User: A lysine on a helix of Arabidopsis thaliana Gibberellin-regulated protein 12 sits among the light-chain loops of an antibody Fv. How should I read substitutions around this site?

Target: DELESQAQAPAIHKNGGEGSLKPEECPKACEYRCSATSHRKPCLFFCNKCCNKCLCVPSGTYGHKEECPCYNNWTTKEGGPKCP

Starting Fv: VH: EVQLVQSGAEVKKPGSSVKVSCKASGGNFSEATISWVRQAPGQGLEWMGVIIVIAGRTNYAQKFQGRVTITADESTSTAYMELSSLRSEDTAVYYCAREGEDKQGFQSWGQGTLVTVSS VL: NFMLTQPHSVSESPGKTVTISCTRSSGSIDYYYVQWYQQRPGSAPTTVIYEDSKRPSGVPDRFSGSIDSSSNSASLTISGLKTEDEADYYCQSSYRSPTFQVFGGGTKLTVL

Predicted starting complex, target first:
Amino acid sequence: DELESQAQAPAIHKNGGEGSLKPEECPKACEYRCSATSHRKPCLFFCNKCCNKCLCVPSGTYGHKEECPCYNNWTTKEGGPKCP
Amino acid sequence: EVQLVQSGAEVKKPGSSVKVSCKASGGNFSEATISWVRQAPGQGLEWMGVIIVIAGRTNYAQKFQGRVTITADESTSTAYMELSSLRSEDTAVYYCAREGEDKQGFQSWGQGTLVTVSS
Amino acid sequence: NFMLTQPHSVSESPGKTVTISCTRSSGSIDYYYVQWYQQRPGSAPTTVIYEDSKRPSGVPDRFSGSIDSSSNSASLTISGLKTEDEADYYCQSSYRSPTFQVFGGGTKLTVL
């Protein structure tokens, strides 16, 4: 399975940021983003939902959300951050 | 809550196409993820494909690649599934199903549309 | 590109407990949520378990879901069986959700 074999940093474009990913790149970007959390399933679900809207995933496995304003600002209906 | 209402039953001849509509109410349609699932008589559920409305992205099961087209019209909050080159084995109930906003899984299902393919 | 395998049928008496398995053929079940749907004859499916083990509002707590990482499988457990539980049950999971979705073959539950 591609997920099990792909837990490594994707090739994120240096000039990335908001809108920099193609939609088909979201799954791999989110696999990496979520690779350090014990809450992998909810992380992957929300990361992909946010990436499909924003076409951006922050670098690293945590933080750096300022790189992706759309991602950073999206909230759940409970009012907390939607995007990991 | 999201409600999904599908177009009525259709009888089609082999070789023709069918286009089934799925009108959503409730929720934010621009953020919708809508799948189409069919069920032939006496058979199980078979996923056909998905549209991720906000991304404009579709993905289809390999079995239907080249014959199915899934689209969405945000102005009417309606998704469509078109299946071409119909054969008798395409006789089935076709469902649309929507992923939850903050919950994974098909949280809302349409009532189903029977498509009968016969000569 | 994976399959979900369910037993074709299971049966049990009212008041007893039944477990329906759902085994994933490739990829780790720990990375993708499993859902369970109930379908009565002539009706659209309804969700009884989502996100491995959560119940939608209105689904009784005698329905539970679980994951077994070592066997790469999910289970739907229905305790205190009632005759109204007689239905077809489908598991569903994904690869890179929502990109590719798969249903299990379905399990017919008979309550004797």

Advisor: Every structure and every effect on binding here is computed, with nothing measured. Antibody residues are labelled heavy or light and numbered sequentially along each chain. That lysine is target Lys41.

User: What does isoleucine in place of light Tyr32 do?

Advisor: It is predicted to be strongly deleterious, so the start remains the running best. In CDR-L1, the tyrosine makes a backbone hydrogen bond to target Lys41, but the variant cannot be placed reliably. Isoleucine has the same backbone, so the ring may help hold the loop in shape.

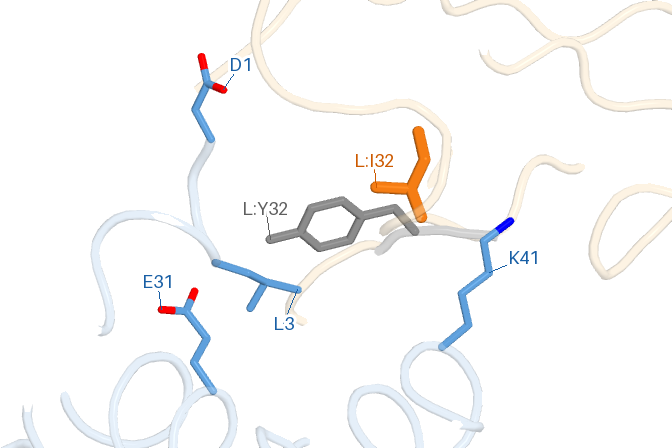
Isoleucine (orange) in place of light Tyr32 (gray), with target residues including Glu31 and Lys41 in blue. Throughout, dashed lines are the polar contacts of just the one model drawn; the description keeps to bonds found in a majority of the models.

User: And lysine in place of light Ser97?

Advisor: Predicted affinity decreases sharply. This CDR-L3 serine only grazes target Asn48, and the lysine design has no trustworthy binding geometry. A long, charged side chain may not fit, though so faint a contact cannot establish the cause.

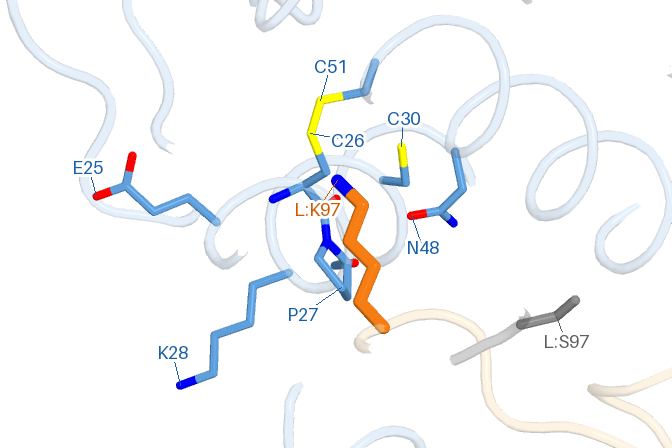
Lysine in place of light Ser97, overlaid on the earlier pose, with target Pro27, Lys28 and Asn48.

User: What about alanine in place of light Arg96, with tyrosine in place of light Phe100?

Advisor: This design outperforms the start in silico and becomes the running best, carrying both CDR-L3 substitutions forward. Alanine gives up the arginine's salt bridge to target Glu31 but still rests against target Pro27. Neither residue at light position 100 touches the target consistently. Elsewhere, light Tyr95 now meets target Pro27, light Tyr32 meets target Leu44, and heavy Arg57 meets target Leu55. Broader nonpolar packing may outweigh the lost charge pair, but neither substitution can be credited alone.

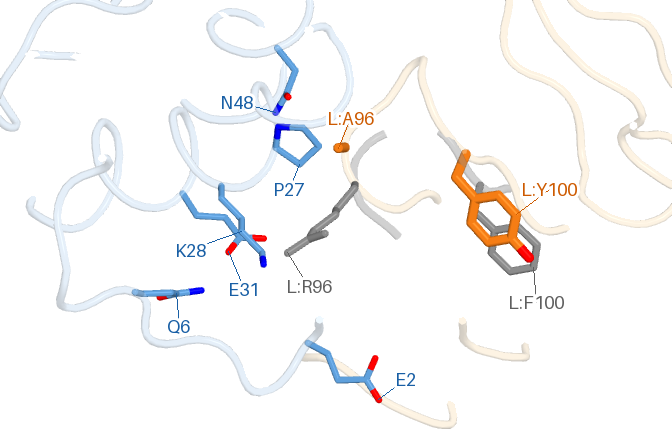
Alanine in place of light Arg96 and tyrosine in place of light Phe100, with target Pro27, Glu31 and Asn48.

User: How does tryptophan in place of light Tyr31 fare?

Advisor: It is predicted to be neutral, and tyrosine stays. Either ring lies against target Arg40 and Leu44. Tryptophan also reaches target Glu31, apparently to no advantage.

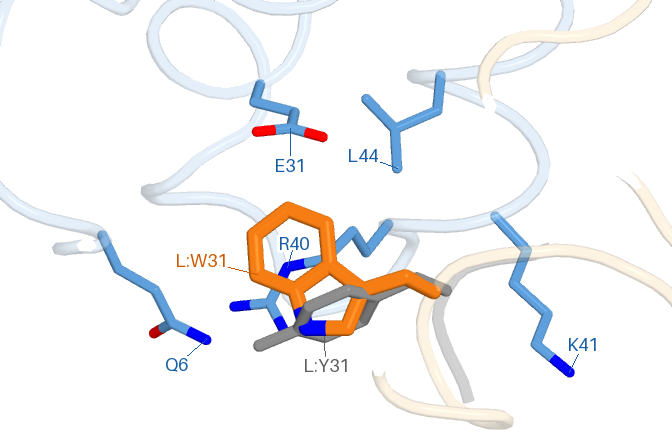
Tryptophan in place of light Tyr31, with target Glu31, Arg40 and Leu44.

User: Glutamate in place of heavy Asp102?

Advisor: Predicted affinity is about the same, so aspartate remains. In CDR-H3, it touches target Phe46 and forms a salt bridge with target Lys82, but sits near the like charge of target Glu78. Glutamate keeps the phenylalanine contact and trades both charge interactions for contact with target Thr76 and a hydrogen bond to the backbone of target Lys77. The gains and losses plausibly cancel.

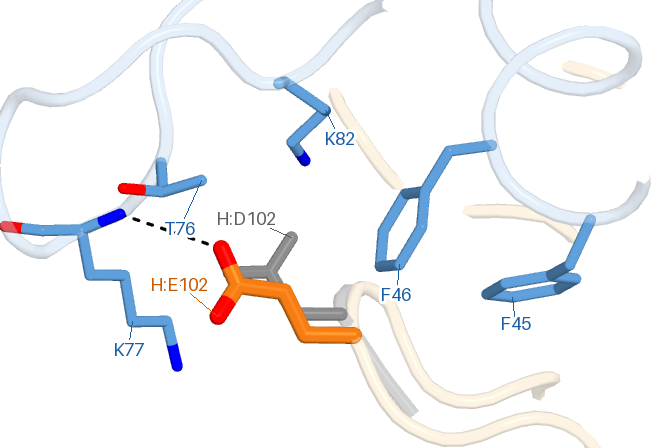
Glutamate in place of heavy Asp102, with target Phe46, Thr76, Lys77 and Lys82.

User: Valine in place of light Ile29?

Advisor: The design matches the running best in silico and is not adopted. The backbone hydrogen bond to target Lys41 survives with the smaller hydrophobic side chain, although light Tyr32 loses touch with target Leu44.

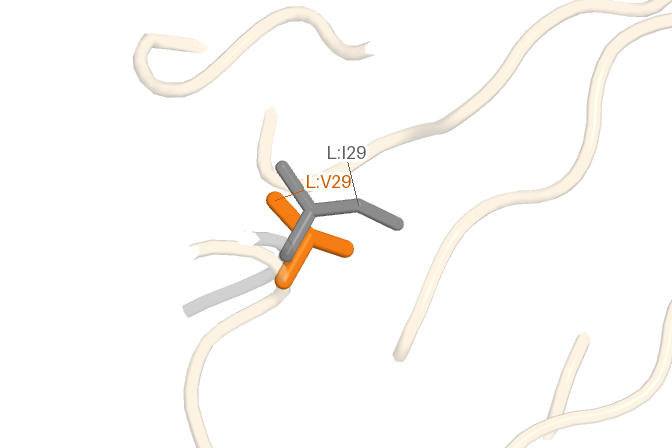
Valine in place of light Ile29, with no target residue near enough to draw.

User: What happens with alanine in place of heavy Gln104?

Advisor: Predicted affinity increases greatly, making this the running best. Both side chains lie against target Phe45. With alanine, light Tyr33 also reaches that ring, heavy Glu101 contacts target Lys77, and heavy Glu31 hydrogen-bonds to target Trp74. A methyl group probably suits the aromatic surface better than a longer polar amide, letting neighbouring loops settle in.

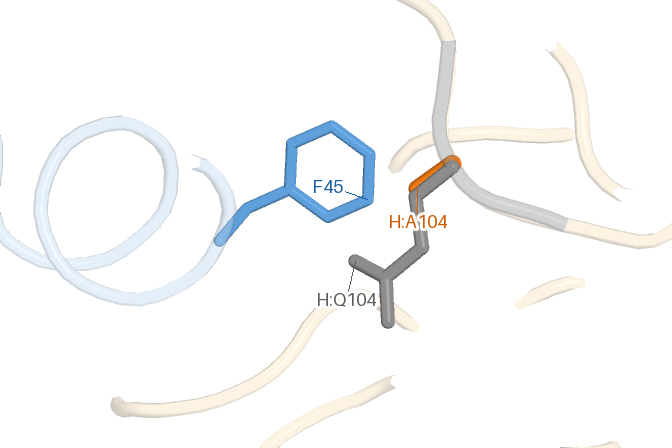
Alanine in place of heavy Gln104, with target Phe45.

User: Tyrosine in place of heavy Arg57?

Advisor: It underperforms the running best in silico. The CDR-H2 arginine spans target Pro23 and Leu55 and hydrogen-bonds to the backbone of target Asn52. Tyrosine retains only the proline contact, suggesting that a rigid ring cannot reproduce that reach. Heavy Gly100 gains a backbone hydrogen bond to target Lys49, but heavy Glu31 leaves target Trp74 and heavy Glu101 leaves target Lys77.

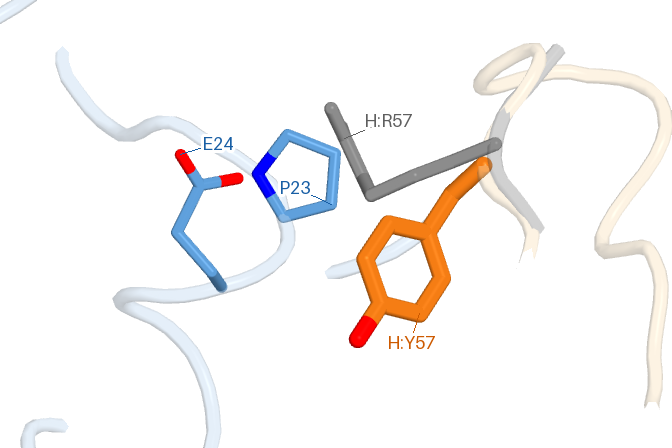
Tyrosine in place of heavy Arg57, with the earlier binder overlaid on the new pose beside target Pro23 and Glu24.

User: Glutamine in place of heavy Ile54, plus aspartate in place of light Ile29?

Advisor: The pair is predicted to be deleterious. Glutamine still touches target Lys53, and aspartate keeps the backbone bond to target Lys41. Farther away, light Tyr32 gains a hydrogen bond to target Glu31, while heavy Glu31 loses target Trp74 and heavy Glu101 loses its backbone bond to target Lys49. Replacing hydrophobic residues with polar ones may shift the loops, but their separate effects are unknown.

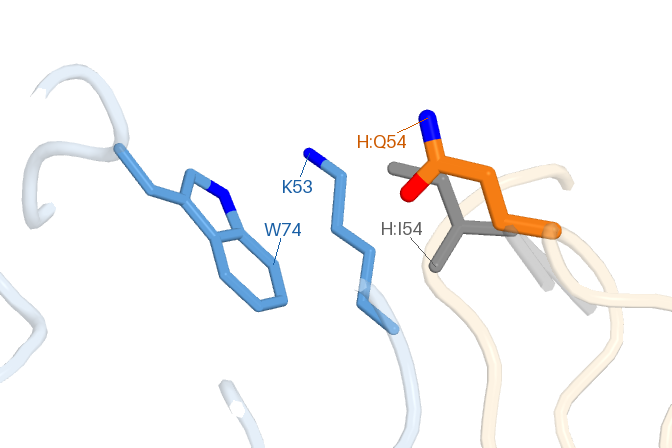
Glutamine in place of heavy Ile54, with target Lys53 and Trp74.

User: What about lysine in place of heavy Ala104?

Advisor: Predicted affinity decreases steeply, so alanine stays. Lysine extends the contact with target Phe45 to target Phe46. Heavy Glu101 gains a salt bridge to target Lys82 but loses its bond to target Lys49, and heavy Glu31 parts from target Trp74. Since glutamine also trails alanine, this position appears to prefer something small and nonpolar.

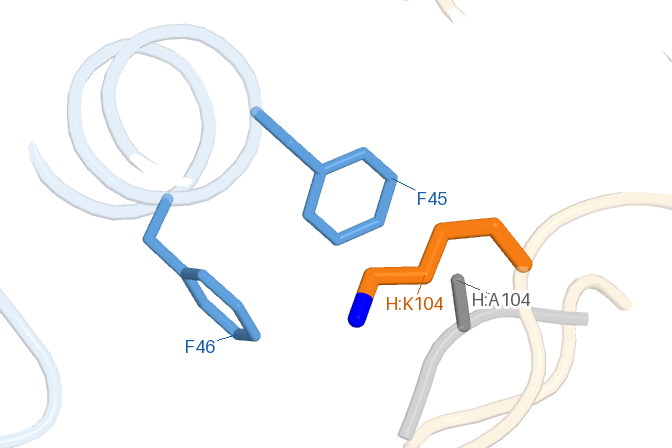
Lysine in place of heavy Ala104, with target Phe45 and Phe46.

User: Lysine in place of heavy Arg57, together with isoleucine in place of heavy Glu101?

Advisor: This design underperforms in silico. Lysine keeps target Pro23 and hydrogen-bonds to target Asn52, but misses target Leu55. Isoleucine preserves the backbone bond to target Lys49 while losing target Lys77, whose positive charge presumably suits glutamate better. Heavy Glu31 also loses target Trp74. Either substitution could be responsible.

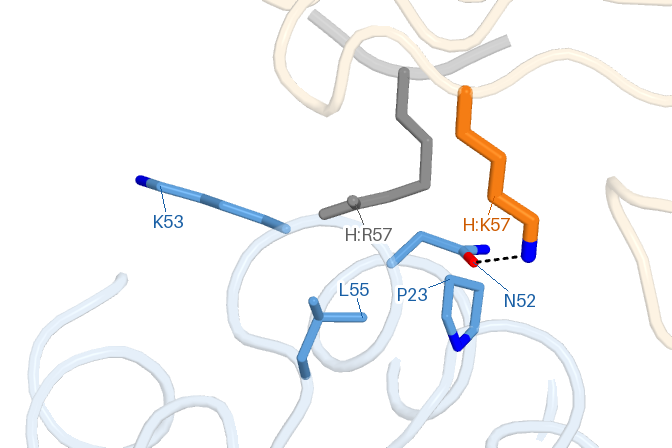
Lysine in place of heavy Arg57, with target Pro23, Asn52 and Leu55.

User: Threonine in place of heavy Ile54, with tryptophan in place of light Tyr33?

Advisor: Together they are predicted to be neutral, and the running best stands. Threonine maintains contact with target Lys53, and tryptophan covers target Lys41, Pro42 and Phe45 as tyrosine does. Heavy Glu31 loses target Trp74 here too, so that loss alone seems insufficient to explain other designs' declines.

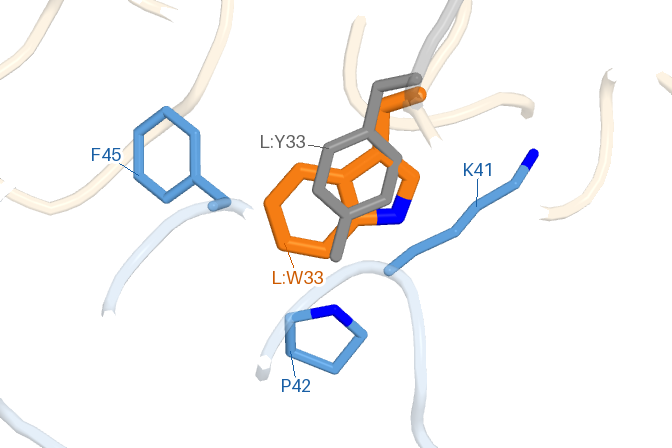
Tryptophan in place of light Tyr33 in the paired design, with target Lys41, Pro42 and Phe45.

User: Valine in place of heavy Glu31, and lysine in place of heavy Thr33?

Advisor: This CDR-H1 pair is predicted to be highly deleterious. Valine makes no lasting contact where glutamate engages target Trp74. Threonine only brushes target Lys49, whereas lysine puts another positive charge beside it. Heavy Glu101 also loses target Lys77. Repulsion is a plausible contributor, though the pair does not isolate it.

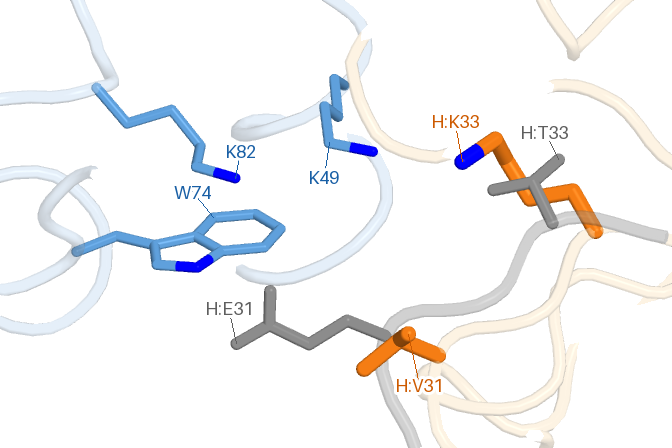
Valine in place of heavy Glu31 and lysine in place of heavy Thr33, with target Lys49, Trp74 and Lys82.

User: How does leucine in place of light Asp52 fare?

Advisor: It underperforms by a wide margin in silico. The CDR-L2 aspartate sits against target Lys41 in a salt bridge, which the similarly shaped but uncharged leucine cannot form. That likely matters, although the variant's modelled placement is too uncertain to show new contacts.

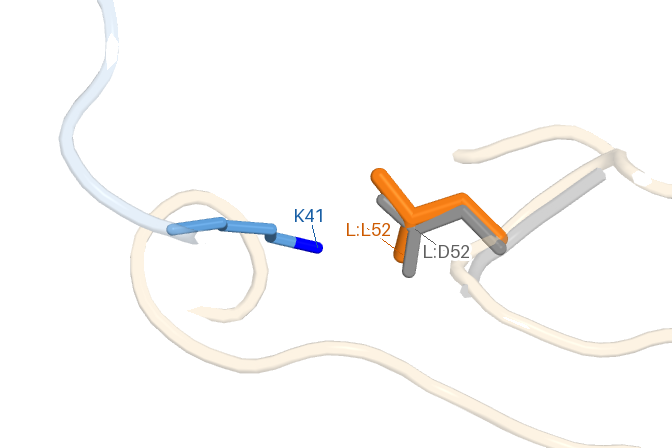
Leucine in place of light Asp52, overlaid on the earlier pose, with target Lys41.

User: And tryptophan in place of light Tyr33 by itself?

Advisor: Predicted affinity is essentially unchanged, and tyrosine is retained. Both rings cover target Lys41, Pro42 and Phe45, so either aromatic seems adequate. Heavy Glu101 loses its bond to target Lys49 and heavy Asp102 leaves target Phe46, without evident net cost.

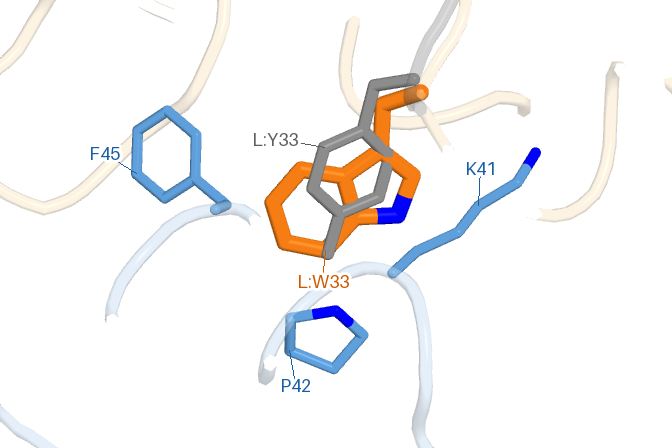
Tryptophan alone in place of light Tyr33, with target Lys41, Pro42 and Phe45.

User: Tyrosine in place of heavy Glu31, with threonine in place of light Tyr33?

Advisor: Predicted affinity decreases greatly. The new tyrosine touches target Trp74 without glutamate's hydrogen bond. Threonine reaches target Lys41 but no longer target Pro42 or Phe45. Light Tyr32 also loses target Leu44, and heavy Glu101 its bond to target Lys49. Lost aromatic coverage may be the problem, but the heavy-chain substitution could contribute too.

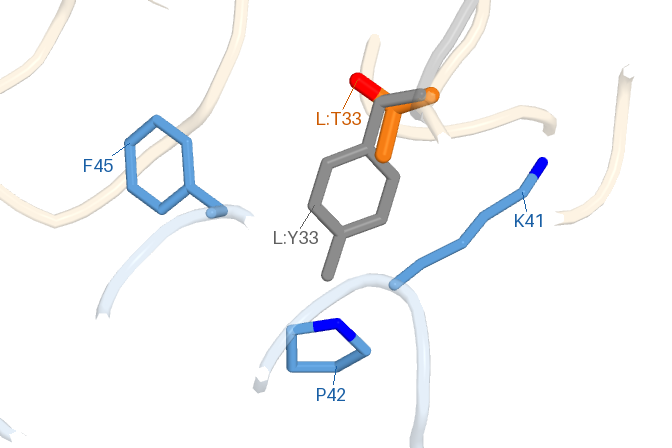
Threonine in place of light Tyr33, with target Lys41, Pro42 and Phe45.

User: Which design is best overall?

Advisor: The one with alanine in place of light Arg96, tyrosine in place of light Phe100 and alanine in place of heavy Gln104. It far outperforms the start in silico, and its interface is predicted with confidence.

Final Fv: VH: EVQLVQSGAEVKKPGSSVKVSCKASGGNFSEATISWVRQAPGQGLEWMGVIIVIAGRTNYAQKFQGRVTITADESTSTAYMELSSLRSEDTAVYYCAREGEDKAGFQSWGQGTLVTVSS VL: NFMLTQPHSVSESPGKTVTISCTRSSGSIDYYYVQWYQQRPGSAPTTVIYEDSKRPSGVPDRFSGSIDSSSNSASLTISGLKTEDEADYYCQSSYASPTYQVFGGGTKLTVL

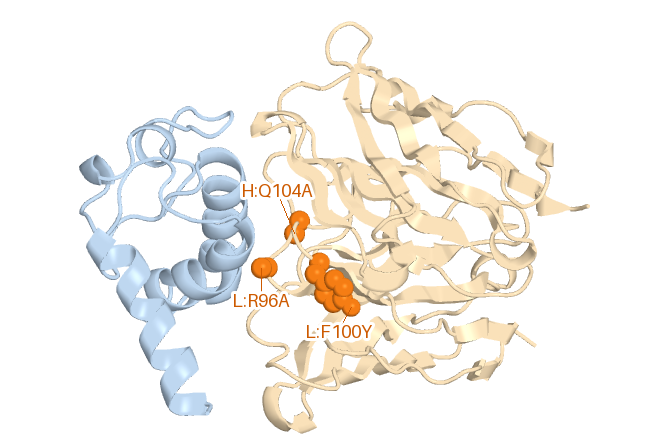
The final complex, with the target pale blue, the binder pale orange and side chains differing from the start as orange spheres.

User: What does this target want from a binder?

Advisor: The predictions favor surrounding target Lys41 with an acid at light 52, backbone hydrogen bonds from light 29 and 32, and an aromatic at light 33 that also covers target Pro42 and Phe45. Light 32 prefers tyrosine to isoleucine, while light 29 accepts isoleucine or valine. Against target Phe45, heavy 104 does best as a small, nonpolar alanine. Arginine suits heavy 57, spanning target Pro23, Asn52 and Leu55. Alanine at light 96, beside target Pro27, is favored in combination with tyrosine at light 100.

The predictions argue against long polar side chains at heavy 104, lysine at light 97 and leucine at light 52. More tentatively, from paired substitutions, they discourage removing the ring at light 33 or placing a positive charge beside target Lys49.